The starting design is a nanobody with no confidently predicted pose on its target, a cupin domain-containing protein from Bacteroides sp. 51. All structures and outcomes here are computed, with each change judged from a predicted interface rather than measured. Residues are numbered sequentially along each chain, not by an antibody scheme.

Target: MNEGSRIQCYRLGRGRVEHIAHAAHYRLFFLLEGKIFLKSQVAGKHLLYAKEMMMLPAGSEISCSAFDKSKFVILDCTVLRAKGNVSYMEELKEVALVYEPEKMVFPICIKLEKVLNGFFGYTMDGSCYTDSYDAVFIFLRSLYTPQELGALFAPMIRVELKVES

Starting nanobody: QVQLQESGGGLVQPGGSLRLSCAASGTIDIFNFMGWYRQAPGKERELVASIVDEDFADYAESVEGRFTISRDNVKNTLYLQMNSLKPEDTAMYYCRDQNSQSWGQGTQVTVSS

## Mutant 1

Q: Without a reliable pose, V52 in CDR2 has no assignable contacts. What does V52M do?

A: The mutant underperforms the start in silico. Methionine is longer and more flexible, but the pose remains uncertain, so contacts offer no explanation.

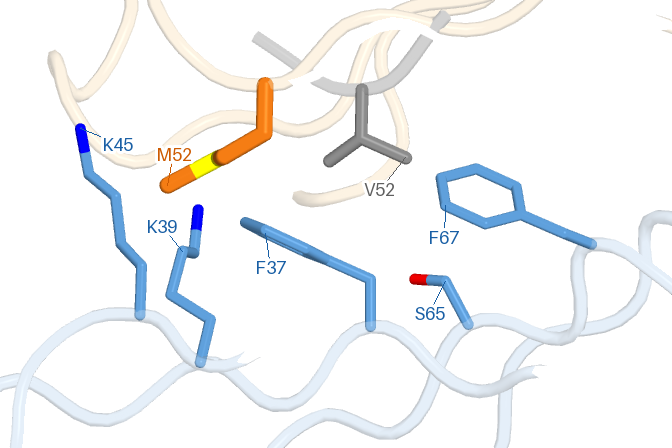
V52M near target F37, K39 and F67, with old side chains gray, new ones orange and target residues blue. The close-ups each come from a single predicted structure, whose polar contacts are dashed; the description keeps to bonds found in a majority of the models.

## Mutant 2

Q: I30K/D58T/Q101E alters one residue in each CDR, none with established contacts. How does it fare?

A: It is predicted to impair binding. No convincing pose emerges, and the three charge changes cannot be separated.

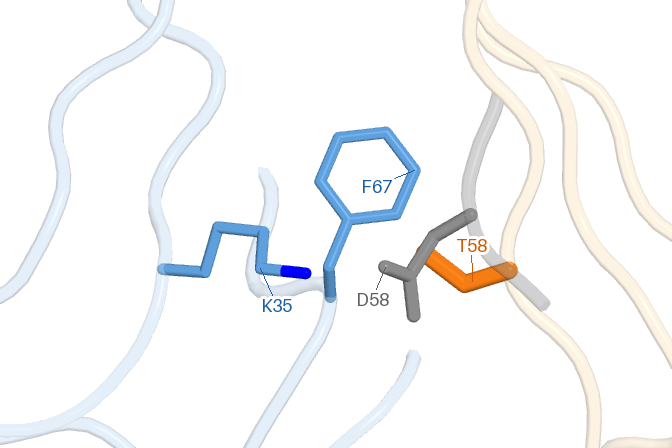
D58T near target K35 and F67.

## Mutant 3

Q: What about F31Y/Q98L/Q101E, at CDR1 and CDR3 positions whose partners are also unknown?

A: It roughly matches the start in silico and is not kept. A pose does appear: Y31 rests against target K39 and K45, with a backbone hydrogen bond to K39. L98 grazes target G15 and V17, while E101 finds no steady partner.

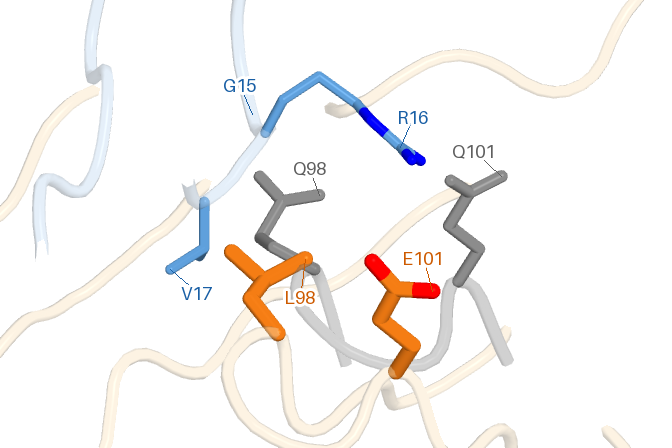
Q98L/Q101E with target G15, R16 and V17.

## Mutant 4

Q: F56Y/Q101E adds a hydroxyl in CDR2 and an acid in CDR3 of the unplaced starting design. What happens?

A: This pair underperforms in silico. The nanobody still has no dependable placement from which to infer a reason.

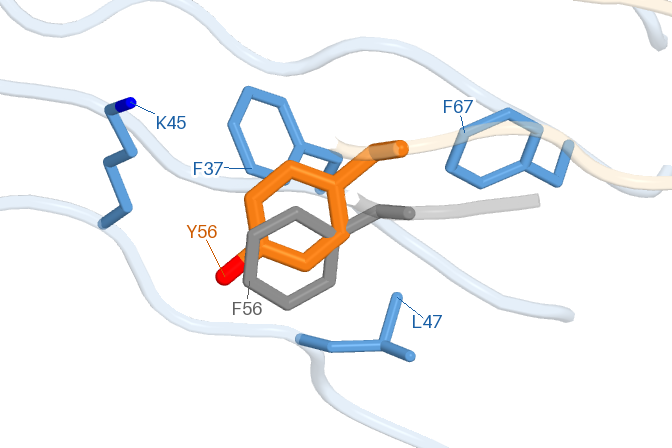
F56Y near target F37, K45, L47 and F67.

## Mutant 5

Q: F56Y/N99D puts the CDR3 acid elsewhere, again with no earlier contacts to go on. What is the result?

A: Binding is predicted to improve, making this the best design so far. Y56 packs against target F37, and D99 against target V17. Pairing aromatic rings may help, but F56Y was also in mutant 4, so it cannot take the credit alone.

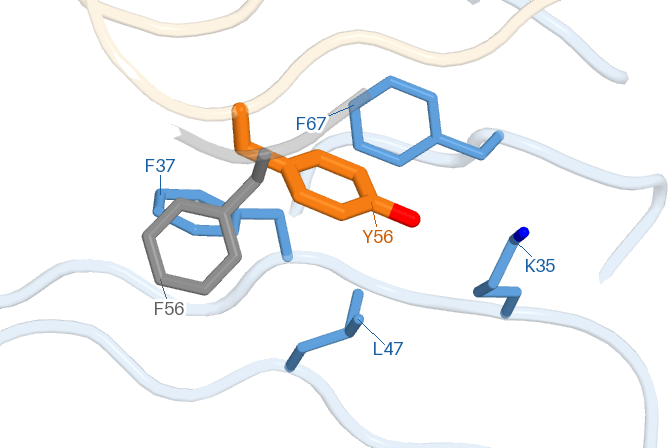
F56Y with target K35, F37, L47 and F67.

## Mutant 6

Q: Binder F31 has no steady contact, Q98 lies against target G15, and D99 against target V17. What does F31E/Q98N/D99N do?

A: It outperforms mutant 5 in silico by a wide margin and is carried forward. N98 stays on G15, the restored N99 only brushes V17, and E31 has no steady partner. Elsewhere, binder D53 gains packing on target F37 and K45, binder S50 meets target F67, and binder D58 no longer sits close to the like charge of target D68. The benefit may come from CDR2 settling, though no single change is isolated.

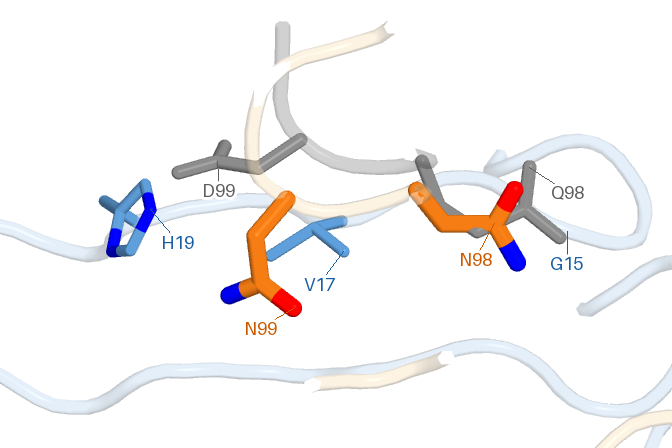
Q98N/D99N with target G15, V17 and H19.

## Mutant 7

Q: Binder E31, S100 and Q101 all lack steady target contacts. How does E31F/S100T/Q101E compare with mutant 6?

A: A large loss of binding is predicted. F31 packs on target K39, E101 skims target R16, and T100 remains unengaged. Meanwhile, binder D53 loses its packing on target F37 and K45, and binder Y56 leaves target F67. Disturbing CDR2 may cost more than the new contacts repay.

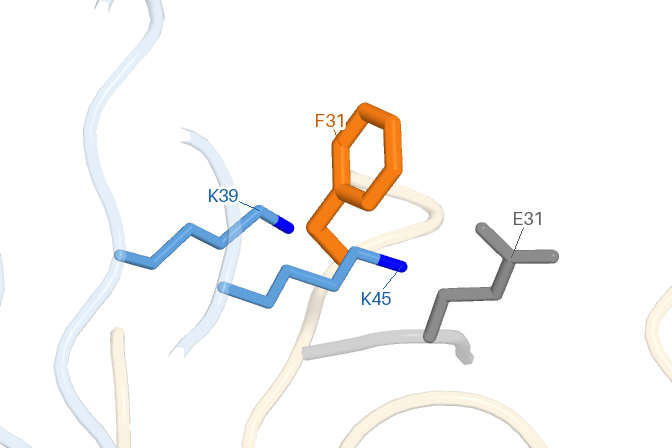
E31F with target K39 and K45, the old binder laid onto the new pose.

## Mutant 8

Q: Binder D53 packs on target F37 and K45 and forms salt bridges with target K39 and K45, while N99 grazes target V17. What follows from D53G/N99K?

A: The mutant badly underperforms in silico, and the pose becomes unreliable. Removing the acid between two lysines is a plausible cause, although the added lysine may contribute.

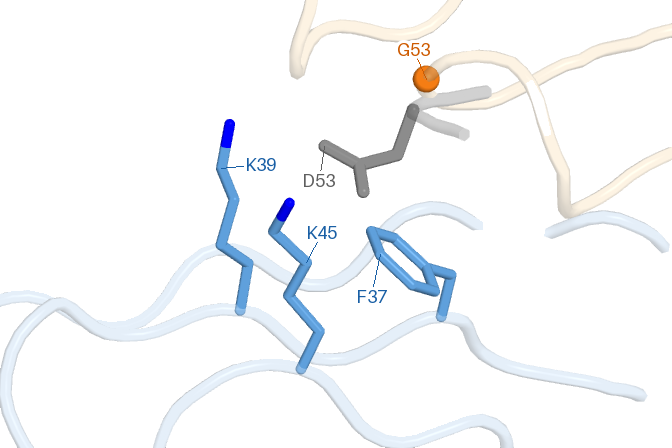
D53G with target F37, K39 and K45.

## Mutant 9

Q: Binder D58 forms a salt bridge with target K35 and leans on target F67, and N99 lightly touches target V17. What does D58E/N99P do?

A: It is predicted to impair binding. E58 keeps both partners and P99 skims target G15, R16 and V17, but the pose shifts. Binder D55 replaces D53 against target F37 and K45 and pairs with target K39, while binder S50 leaves F67. Either the longer acid or the rigid proline could favor this rearrangement.

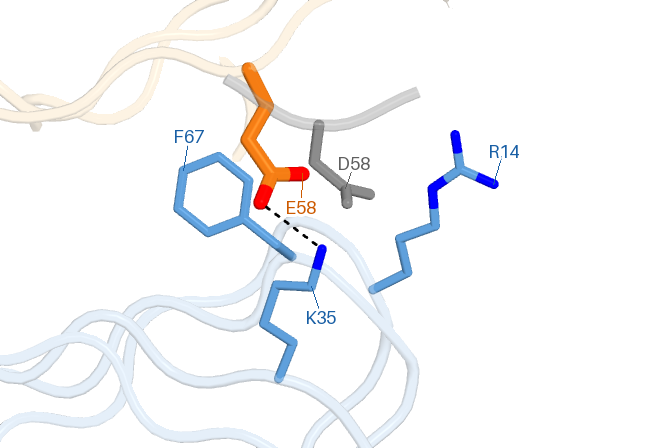
D58E with target R14, K35 and F67.

## Mutant 10

Q: E54 in CDR2 makes no steady target contact. What is the effect of E54G?

A: It outperforms mutant 6 in silico and becomes the best design so far. G54 has no steady contact either, but binder E31 gains a salt bridge with target K39. Binder S50 and Y56 lose packing on target F67, and Y56 also leaves target L47. The effect seems indirect: glycine may let the loop relax, or reduce crowding among its acids.

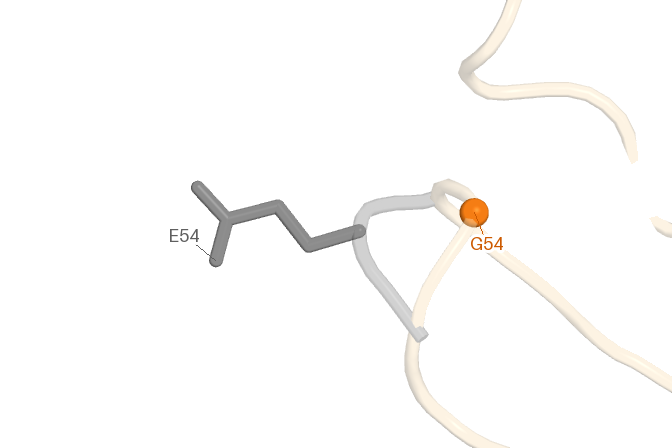
E54G, the old binder laid onto the new pose, with no target residue close enough to draw.

## Mutant 11

Q: Binder F33 packs across target G15, R16, V17, S65, A66 and F67, while D53 engages target F37, K39 and K45. How does F33W/D53L fare?

A: Predicted binding is severely impaired, with no trustworthy pose left. Tryptophan may be too bulky for that surface, and leucine cannot form salt bridges. Either could be responsible.

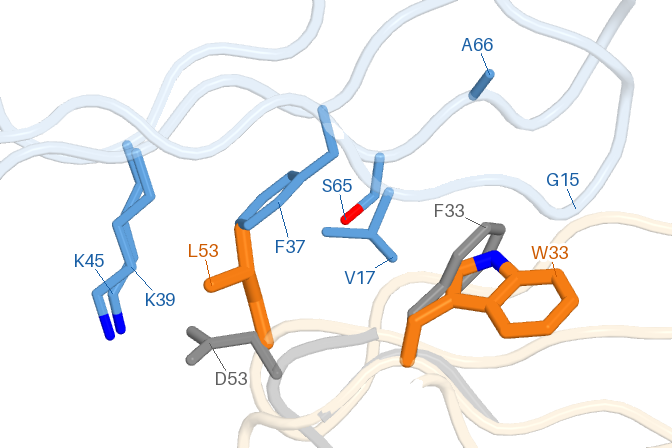
F33W/D53L laid onto the earlier pose, with target residues including V17, F37, K39 and K45.

## Mutant 12

Q: Binder V52 packs on target F37 and F67. D58 touches F67, pairs with target K35 and is again near target D68. What about V52A/D58T?

A: In silico, it falls far below mutant 10 and loses its defined pose. Alanine offers the two rings less hydrophobic surface. Threonine removes any repulsion from D68 but gives up the salt bridge, so both changes may be costly.

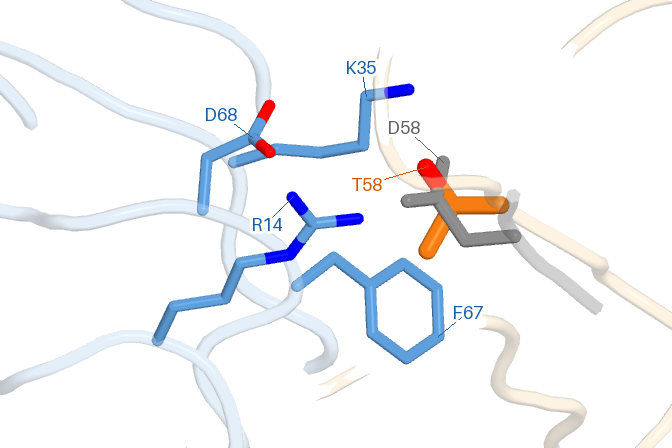
D58T with target R14, K35, F67 and D68.

## Mutant 13

Q: Binder Y56 rests on target F37, and N98 packs against target G15 and hydrogen-bonds to its backbone. What does Y56F/N98F do?

A: It is predicted to impair binding sharply, and the placement turns uncertain. A phenyl ring cannot replace the amide's hydrogen bond and may crowd G15. Losing the tyrosine hydroxyl could matter too.

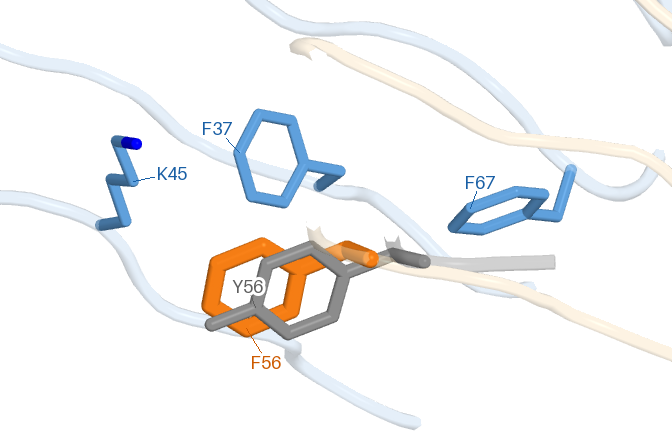
Y56F with target F37, K45 and F67.

## Mutant 14

Q: F33Y/D58E alters the binder ring lying across target G15–V17 and S65–F67, and the acid paired with target K35. What is the outcome?

A: Although both changes are conservative, the mutant greatly underperforms in silico and has no reliable pose. E58 could still reach K35 in mutant 9, which casts some suspicion on the added hydroxyl, but neither change is tested alone.

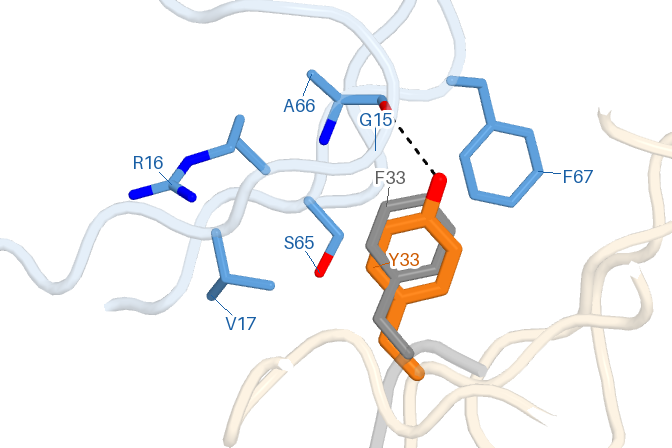
F33Y with target G15, R16, V17, S65, A66 and F67.

## Mutant 15

Q: Binder S50 grazes target F67, Y56 packs on target F37, and N99 brushes target V17 and H19. How does S50I/Y56W/N99A compare?

A: The prediction is for much weaker binding. I50 packs on F67, W56 reaches both F37 and target K45, and A99 has no steady contact. However, binder L47 loses its backbone hydrogen bond to target R14, and binder N98 its packing on target G15. The added bulk may lever these anchors away.

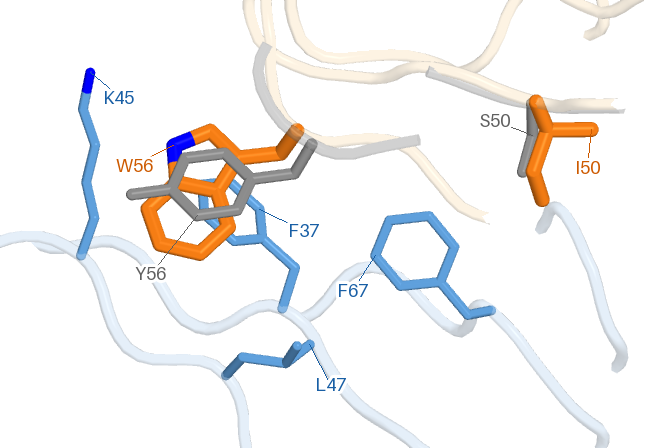
S50I/Y56W with target F37, K45, L47 and F67.

## What the target wants

The best design overall is mutant 10, which carries F31E/E54G/F56Y/Q98N. It far outperforms the start in silico, with a moderately confident predicted interface.

Final nanobody: QVQLQESGGGLVQPGGSLRLSCAASGTIDIENFMGWYRQAPGKERELVASIVDGDYADYAESVEGRFTISRDNVKNTLYLQMNSLKPEDTAMYYCRDNNSQSWGQGTQVTVSS

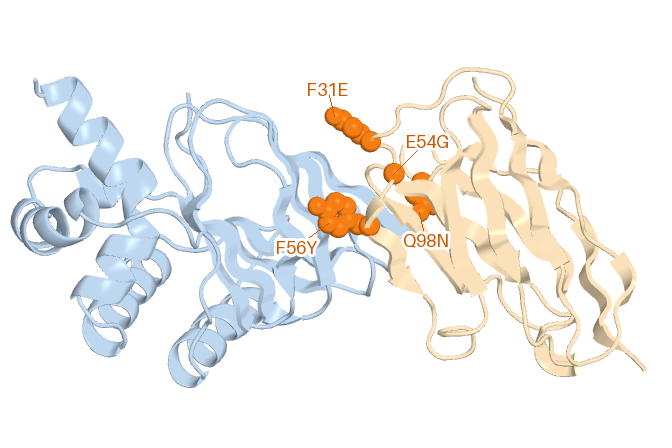
The final complex, target pale blue and binder pale orange, with side chains that differ from the start as orange spheres.

The predictions favor acids facing the target's lysines: E31 for K39, D53 for K39 and K45, and D58 for K35. They also favor closely fitted packing, with binder F33 across target G15–V17 and S65–F67, V52 against target F37 and F67, and Y56 on F37. Hydrogen bonds hold the target's R14 and G15, through framework L47 and the small amide of N98 respectively. Away from direct contact, glycine is preferred to glutamate at binder position 54.

The models suggest avoiding the loss of those acids, larger rings at binder positions 33 and 56, a smaller residue at 52, and a bulky hydrophobe at 98. These cautions are tentative, because each comes from mutants with several changes.